Redesigning a minibinder against a DUF2147 protein

The site on this DUF2147 domain-containing protein from Hyphomicrobiales posed a mixed chemical problem. Its strands and loops presented leucine, isoleucine and tyrosine side chains among arginines, lysines and a few acids, so a binder had to cover nonpolar surface while accommodating the charges around it.

The target sequence was: MMMRRIAALCYISLAGCSALAAQERSPDGVWLRDDGNARVRIAPCGSKLCATNLWIKDTSKGEEVGDRLVMSLDRKSDSELTGTAYDPKRQKTYRITVIVNSTSLTTRGCILGGLLCRGVNWTPAKGG

The starting binder, a helical protein of 88 residues, was: SEEDEKELKATLKEAKGMSKKERVELIIDLMASVDDSVAKKEKKLKKQADDLAKNSSNEDIVDYFMSQMGLDVEKNKKLREFFLKILQ

Folding the sequences together gives this model.
Amino acid sequence: MMMRRIAALCYISLAGCSALAAQERSPDGVWLRDDGNARVRIAPCGSKLCATNLWIKDTSKGEEVGDRLVMSLDRKSDSELTGTAYDPKRQKTYRITVIVNSTSLTTRGCILGGLLCRGVNWTPAKGG
Amino acid sequence: SEEDEKELKATLKEAKGMSKKERVELIIDLMASVDDSVAKKEKKLKKQADDLAKNSSNEDIVDYFMSQMGLDVEKNKKLREFFLKILQ
């Protein structure tokens, strides 16, 4: 009897908390890299996700508009995805972690079994 | 993990057929793939590869490149050891 009454109270409080805690966050969107040099769209491409350069401030360093990473990600939590990112231009595969915060994205790419890594922070940006 | 060890073994297998100059260049390529500051100066660093291979110890080469990434060798001992294996 008492457990069913507690469940009703949890039902009412879940209207706010459960929506936030149970809500899966999507990495889809347009993002500005923390060095200011790239705006990137993350969107579905077939059964995978693609990160495509929409805008590059300084192209002299080999980054170009249209450059693409192809990501195969598995969800680990409401905010965290892990898997691989393939760079066809370099023919290189990275192990990646993507953390989707409420107003930002953090990506961490690794090679050499995790021995060599670099983290990047991203903020929302306007498309196109 | 088993996939991590496979990646490390494949890298060492690739290095086996290389000259020491080419092994230095492999390290530069690996670093440039994850570090923008190294990528920006990759051509400059590769120009140094022959001189480094001829005139520097393996330890000095690895420590130089880890400093180019801003990495503390004491905090990154496994990476340092693996780069040394590439040069051996």

All structures, and all judgments of whether binding rose, fell or held, came from computation rather than measurement. Each design made one or two swaps in the incumbent, the best binder up to that point.

The first design made the swap S33A in helix 2, where serine formed a backbone hydrogen bond with target Y94. This was predicted to strengthen binding, and the design became the incumbent. Alanine kept the hydrogen bond and also packed against Y94, while binder E42 gained a salt bridge to target R90. A methyl group probably suited the aromatic neighbour better than a hydroxyl did.

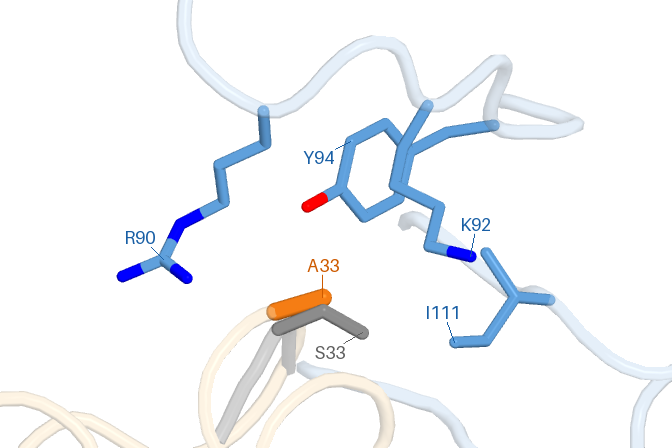
S33A is shown near target R90, K92, Y94 and I111, with the old side chain gray, the new one orange and target residues blue. Throughout, dashed lines are the polar contacts of just the one model drawn; a bond that most other predictions lack is treated as absent in the text.

The next design combined L30M in helix 2 with K40Q in helix 3. The leucine had rested against target I111 and L112, and the lysine against target K61. Binding was predicted to weaken sharply. Both replacements kept those partners, although binder E42 lost its bridge to target R90. The local contacts did not explain so large a drop, and neither swap could be singled out.

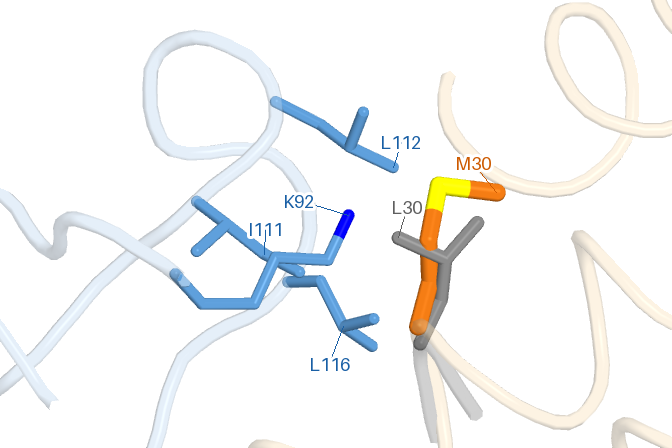
L30M is shown with target K92, I111, L112 and L116.

E7A and V34A were tried together. In helix 1, E7 had touched target L112 and hydrogen-bonded to the backbone of L112 and G113; in helix 2, V34 had lain against target I111 and L116. The pair was predicted to weaken binding greatly. A7 held no lasting contact and A34 reached only target L116. Binder L8 picked up target L115, but the binder's E42 bridge disappeared. Shortening both side chains probably removed useful hydrogen bonding and packing at once.

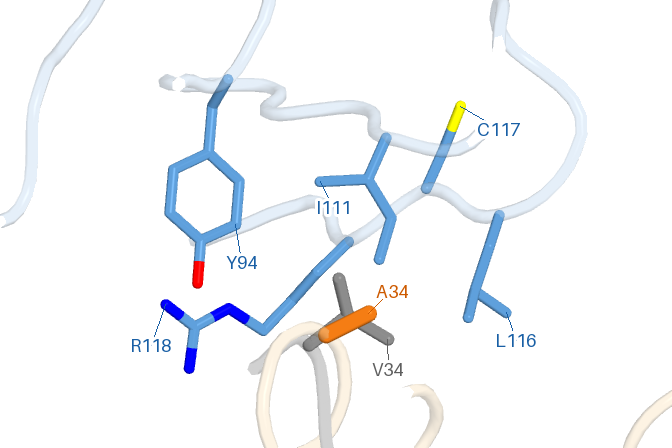
V34A is shown among target Y94, I111, L116, C117 and R118.

Another design paired E42W, at the helix 3 partner of target R90, with L79I, at a helix 5 residue touching target L115 and L116. Predicted binding was much weaker. I79 kept both neighbours, but W42 found no stable partner, and binder M69 came away from target L116. Loss of the salt bridge was a plausible cause, though the altered branching at 79 could have contributed.

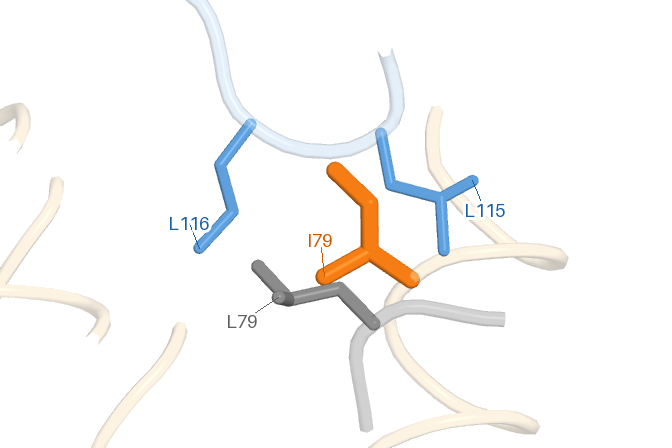
L79I is shown beside target L115 and L116.

S56K changed a binder loop residue that had no persistent contact with the target. The swap was predicted to weaken binding. Lysine made no contact either, and binder E42 lost its bridge to target R90. Any effect was presumably indirect.

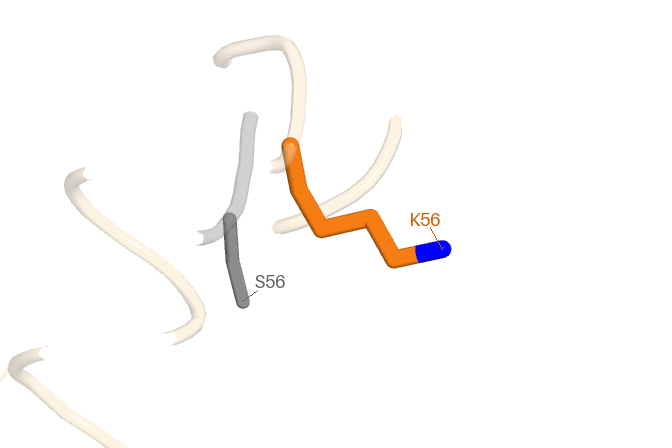
S56K is shown with no target residue near enough to draw.

A33S restored serine where alanine had packed against target Y94 and formed a backbone hydrogen bond to it. It came with N76H, at a loop position without a target partner. The models predicted weaker binding. S33 only grazed target Y94 and I111, H76 stayed unengaged, and the binder's E42 bridge was lost. This fitted the earlier preference for alanine, although N76H might have shared in the effect.

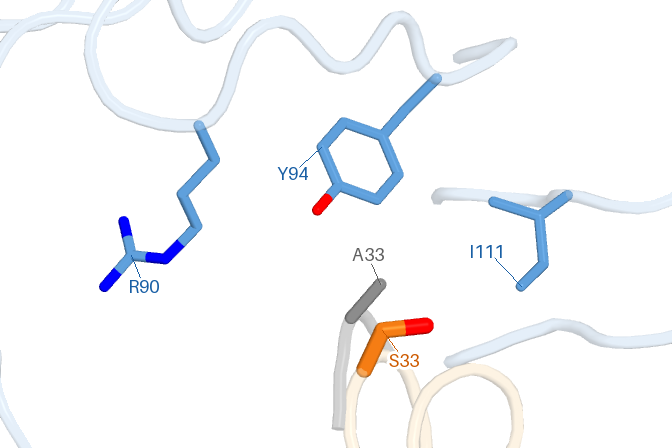
A33S is shown with target R90, Y94 and I111.

D4S in helix 1 was combined with A32L in helix 2. D4 had leaned on target G113, and A32 had brushed target R90. Together the swaps were predicted to weaken binding. S4 still met G113, but L32 had no lasting partner. The salt bridge to target R118 passed from binder D36 to binder D35, while binder A33 lost its packing on target Y94 and binder E42 its bridge. The larger residue at 32 may have disturbed its neighbours.

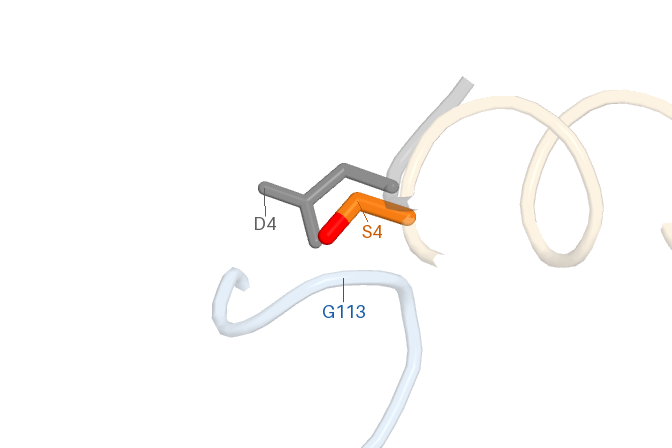
D4S is shown next to target G113.

L8Y replaced a helix 1 leucine that sat against target L112. Binding was expected to weaken. Yet the tyrosine hydrogen-bonded to the backbone of L112 and touched target L112, G113 and L115, while binder V34 gained target C117. These added contacts did not account for the result.

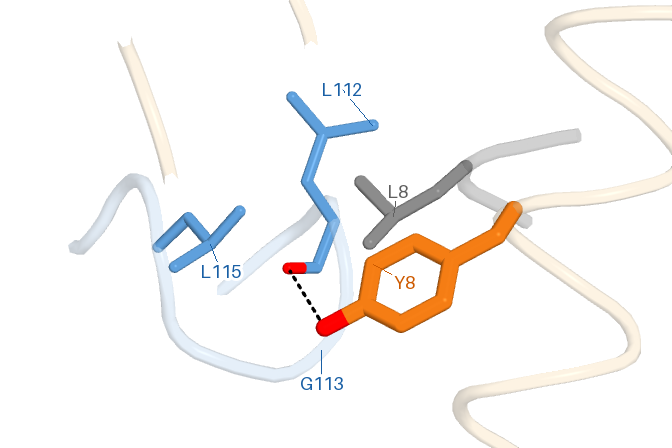
L8Y is shown with target L112, G113 and L115.

A39K put lysine in helix 3, where alanine had lightly touched target R90. A large weakening of binding was predicted. K39 found no steady partner, binder A33 lost both its interactions with target Y94, and binder K40 left target K61. A long, positive side chain near an arginine may have shifted the binder through crowding or repulsion.

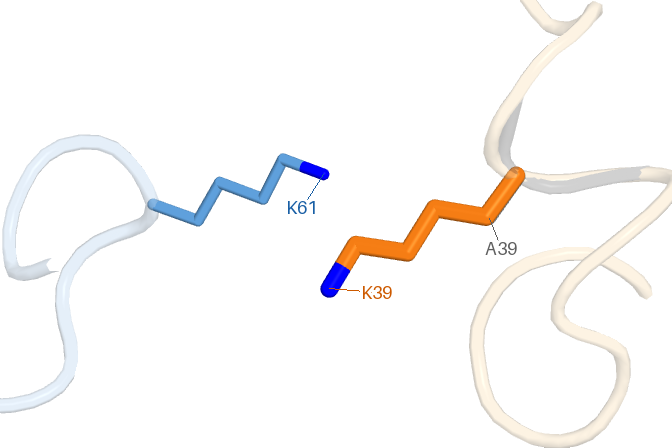
A39K is shown near target K61, with the old binder superimposed on the new pose.

The incumbent, still carrying only S33A, next received L30H and R80Y. L30 had contacted target I111 and L112, whereas R80 in helix 5 had no regular partner. This design was predicted to strengthen binding, and both swaps were carried forward. H30 retained the leucine's contacts and added target K92, which binder A33 now also touched. Y80 remained unengaged. Broader packing around K92 was a possible reason, but an indirect contribution from Y80 could not be excluded.

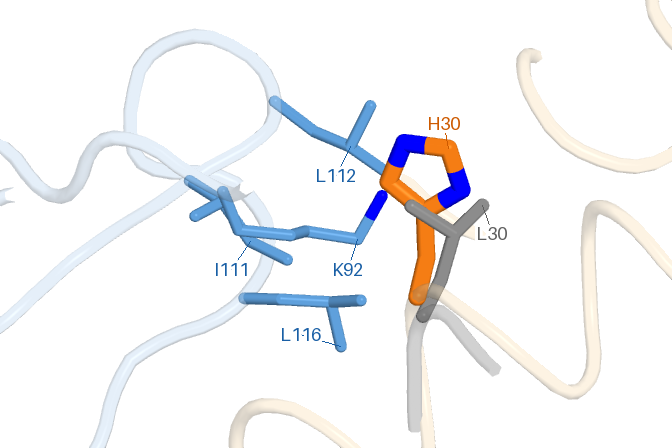
L30H is shown among target K92, I111, L112 and L116.

D36A removed a helix 3 carboxylate that formed a salt bridge with target R118 but also lay near the negative charge of target D35. Predicted binding was essentially unchanged, and the incumbent stayed. A36 only skimmed target R33 and D35. Binder V34 gained packing against target Y94 and R118, and binder D35 against R118. Giving up an attraction and a repulsion together may have roughly balanced out.

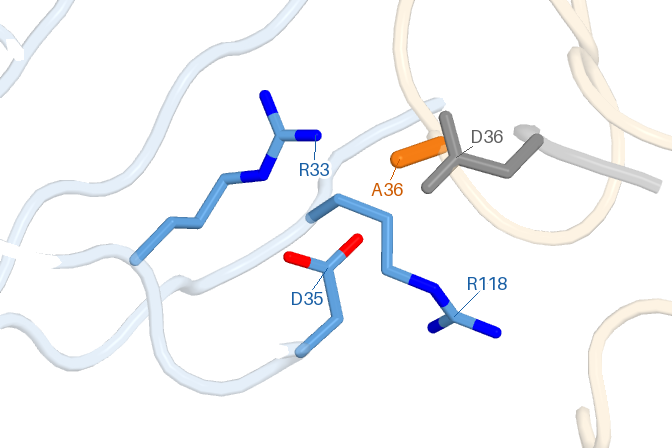
D36A is shown with target R33, D35 and R118.

A33G took away the methyl group that lay against target K92 and Y94. It was predicted to weaken binding severely. Glycine preserved the backbone hydrogen bond to Y94 but lost the packing, and a new salt bridge between binder D29 and target K92 did not compensate. With serine also less favoured, the position appeared to need a small nonpolar side chain. Glycine may also have loosened the helix.

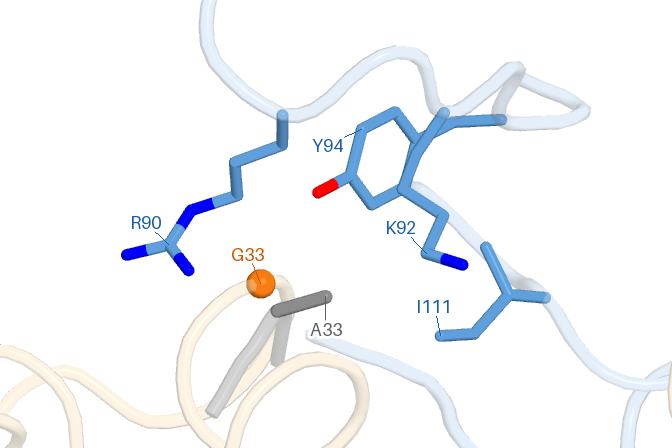
A33G is shown beside target R90, K92, Y94 and I111.

A32L was then made alone, again replacing an alanine in glancing contact with target R90. Modelled binding fell steeply. Leucine formed no lasting contact, and although binder L79 gained target L115, binder A33 lost its packing on target Y94 and binder E42 its bridge to R90. Both losses had also appeared in the earlier design containing A32L, which suggested that this position had little room for bulk.

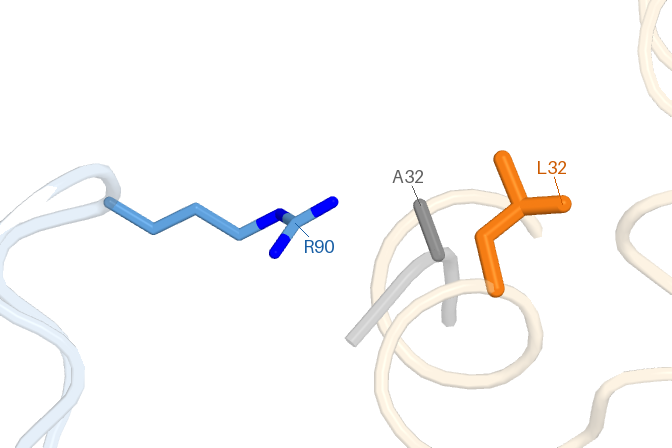
A32L is shown next to target R90.

E3D shortened an acidic residue in helix 1 that did not engage the target. Binding was predicted to stay about level, and the swap was not kept. D3 likewise had no partner, so the interface probably registered little difference.

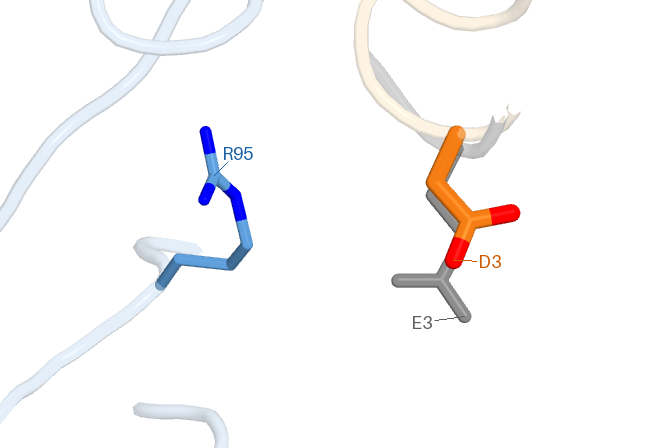
E3D is shown near target R95.

E42V replaced the glutamate paired with target R90, this time without an accompanying swap. The prediction was for far weaker binding. Valine made no stable contact, and binder A33 lost its packing on target K92 and its hydrogen bond to target Y94. In agreement with the design containing E42W, the salt bridge seemed to help seat this part of the binder.

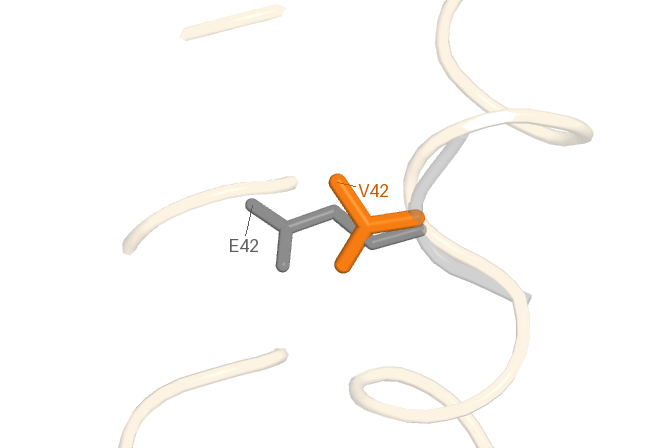
E42V is shown with the old binder superimposed on the new pose and no target residue near enough to draw.

V34I was combined with D36Y. The valine had touched target I111 and L116, and the aspartate had bridged to target R118 while lying close to target D35. The pair was predicted to strengthen binding, giving a new incumbent. I34 kept the valine's partners and added target Y94, G109, C110 and R118, while Y36 settled against target R33 and V120. Binder D35 took over the bridge to target R118 and binder K40 formed one with target D35, although binder T11 lost target L112. Fuller packing and better charge pairing probably both helped, but the credit could not be divided between the swaps.

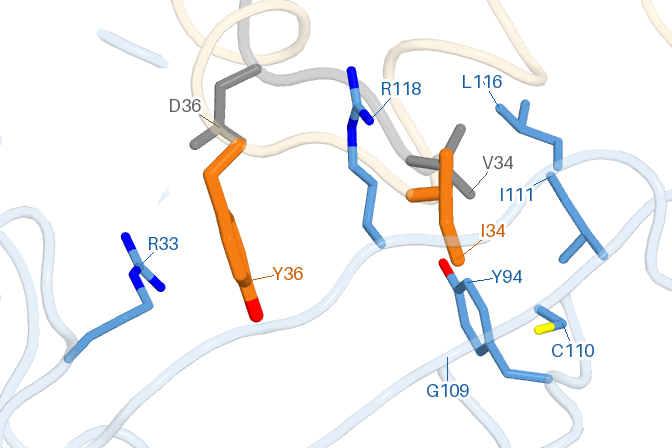
V34I and D36Y are shown with target R33, Y94, G109, C110, I111, L116 and R118.

That design was the best overall. It carried L30H, S33A, V34I, D36Y and R80Y, had a confidently modelled interface, and was predicted to bind far more strongly than the starting binder.

Its sequence was: SEEDEKELKATLKEAKGMSKKERVELIIDHMAAIDYSVAKKEKKLKKQADDLAKNSSNEDIVDYFMSQMGLDVEKNKKLYEFFLKILQ

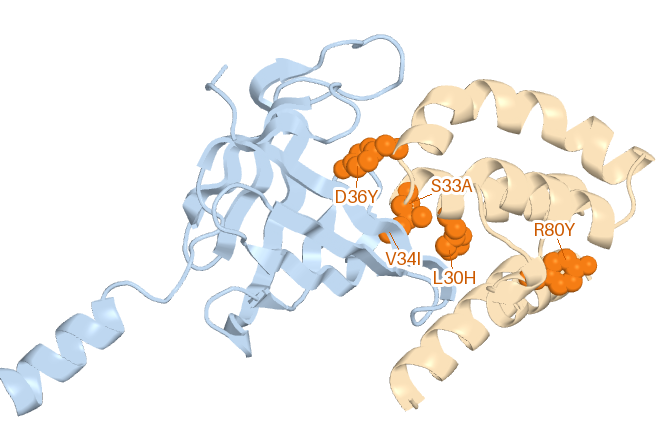
The whole final complex is shown with the target pale blue, the binder pale orange and side chains that differ from the start as orange spheres.

The predictions favoured a closely fitted helix 2 in the binder: alanine at 32 beside target R90, alanine at 33 against target K92 and Y94, and a larger branched hydrophobe at 34 over target I111 and L116. Isoleucine at 34, tyrosine at 36 and histidine at 30 were each favoured as part of a paired swap. Binder L8, M69, L79 and F82 supplied nonpolar cover for target L112, L115 and L116, while binder E7 hydrogen-bonded to the adjacent target backbone.

Around that core, the favoured binder offered complementary charges, most clearly E42 for target R90, along with D4 for target R95, D35 for target R118 and K40 for target D35. The predictions argued against leucine at binder position 32, glycine or serine at 33, lysine at 39 or 56, tyrosine at 8, a hydrophobe at 42, and trimming 7 and 34 together. Extra contacts alone were no assurance of stronger predicted binding.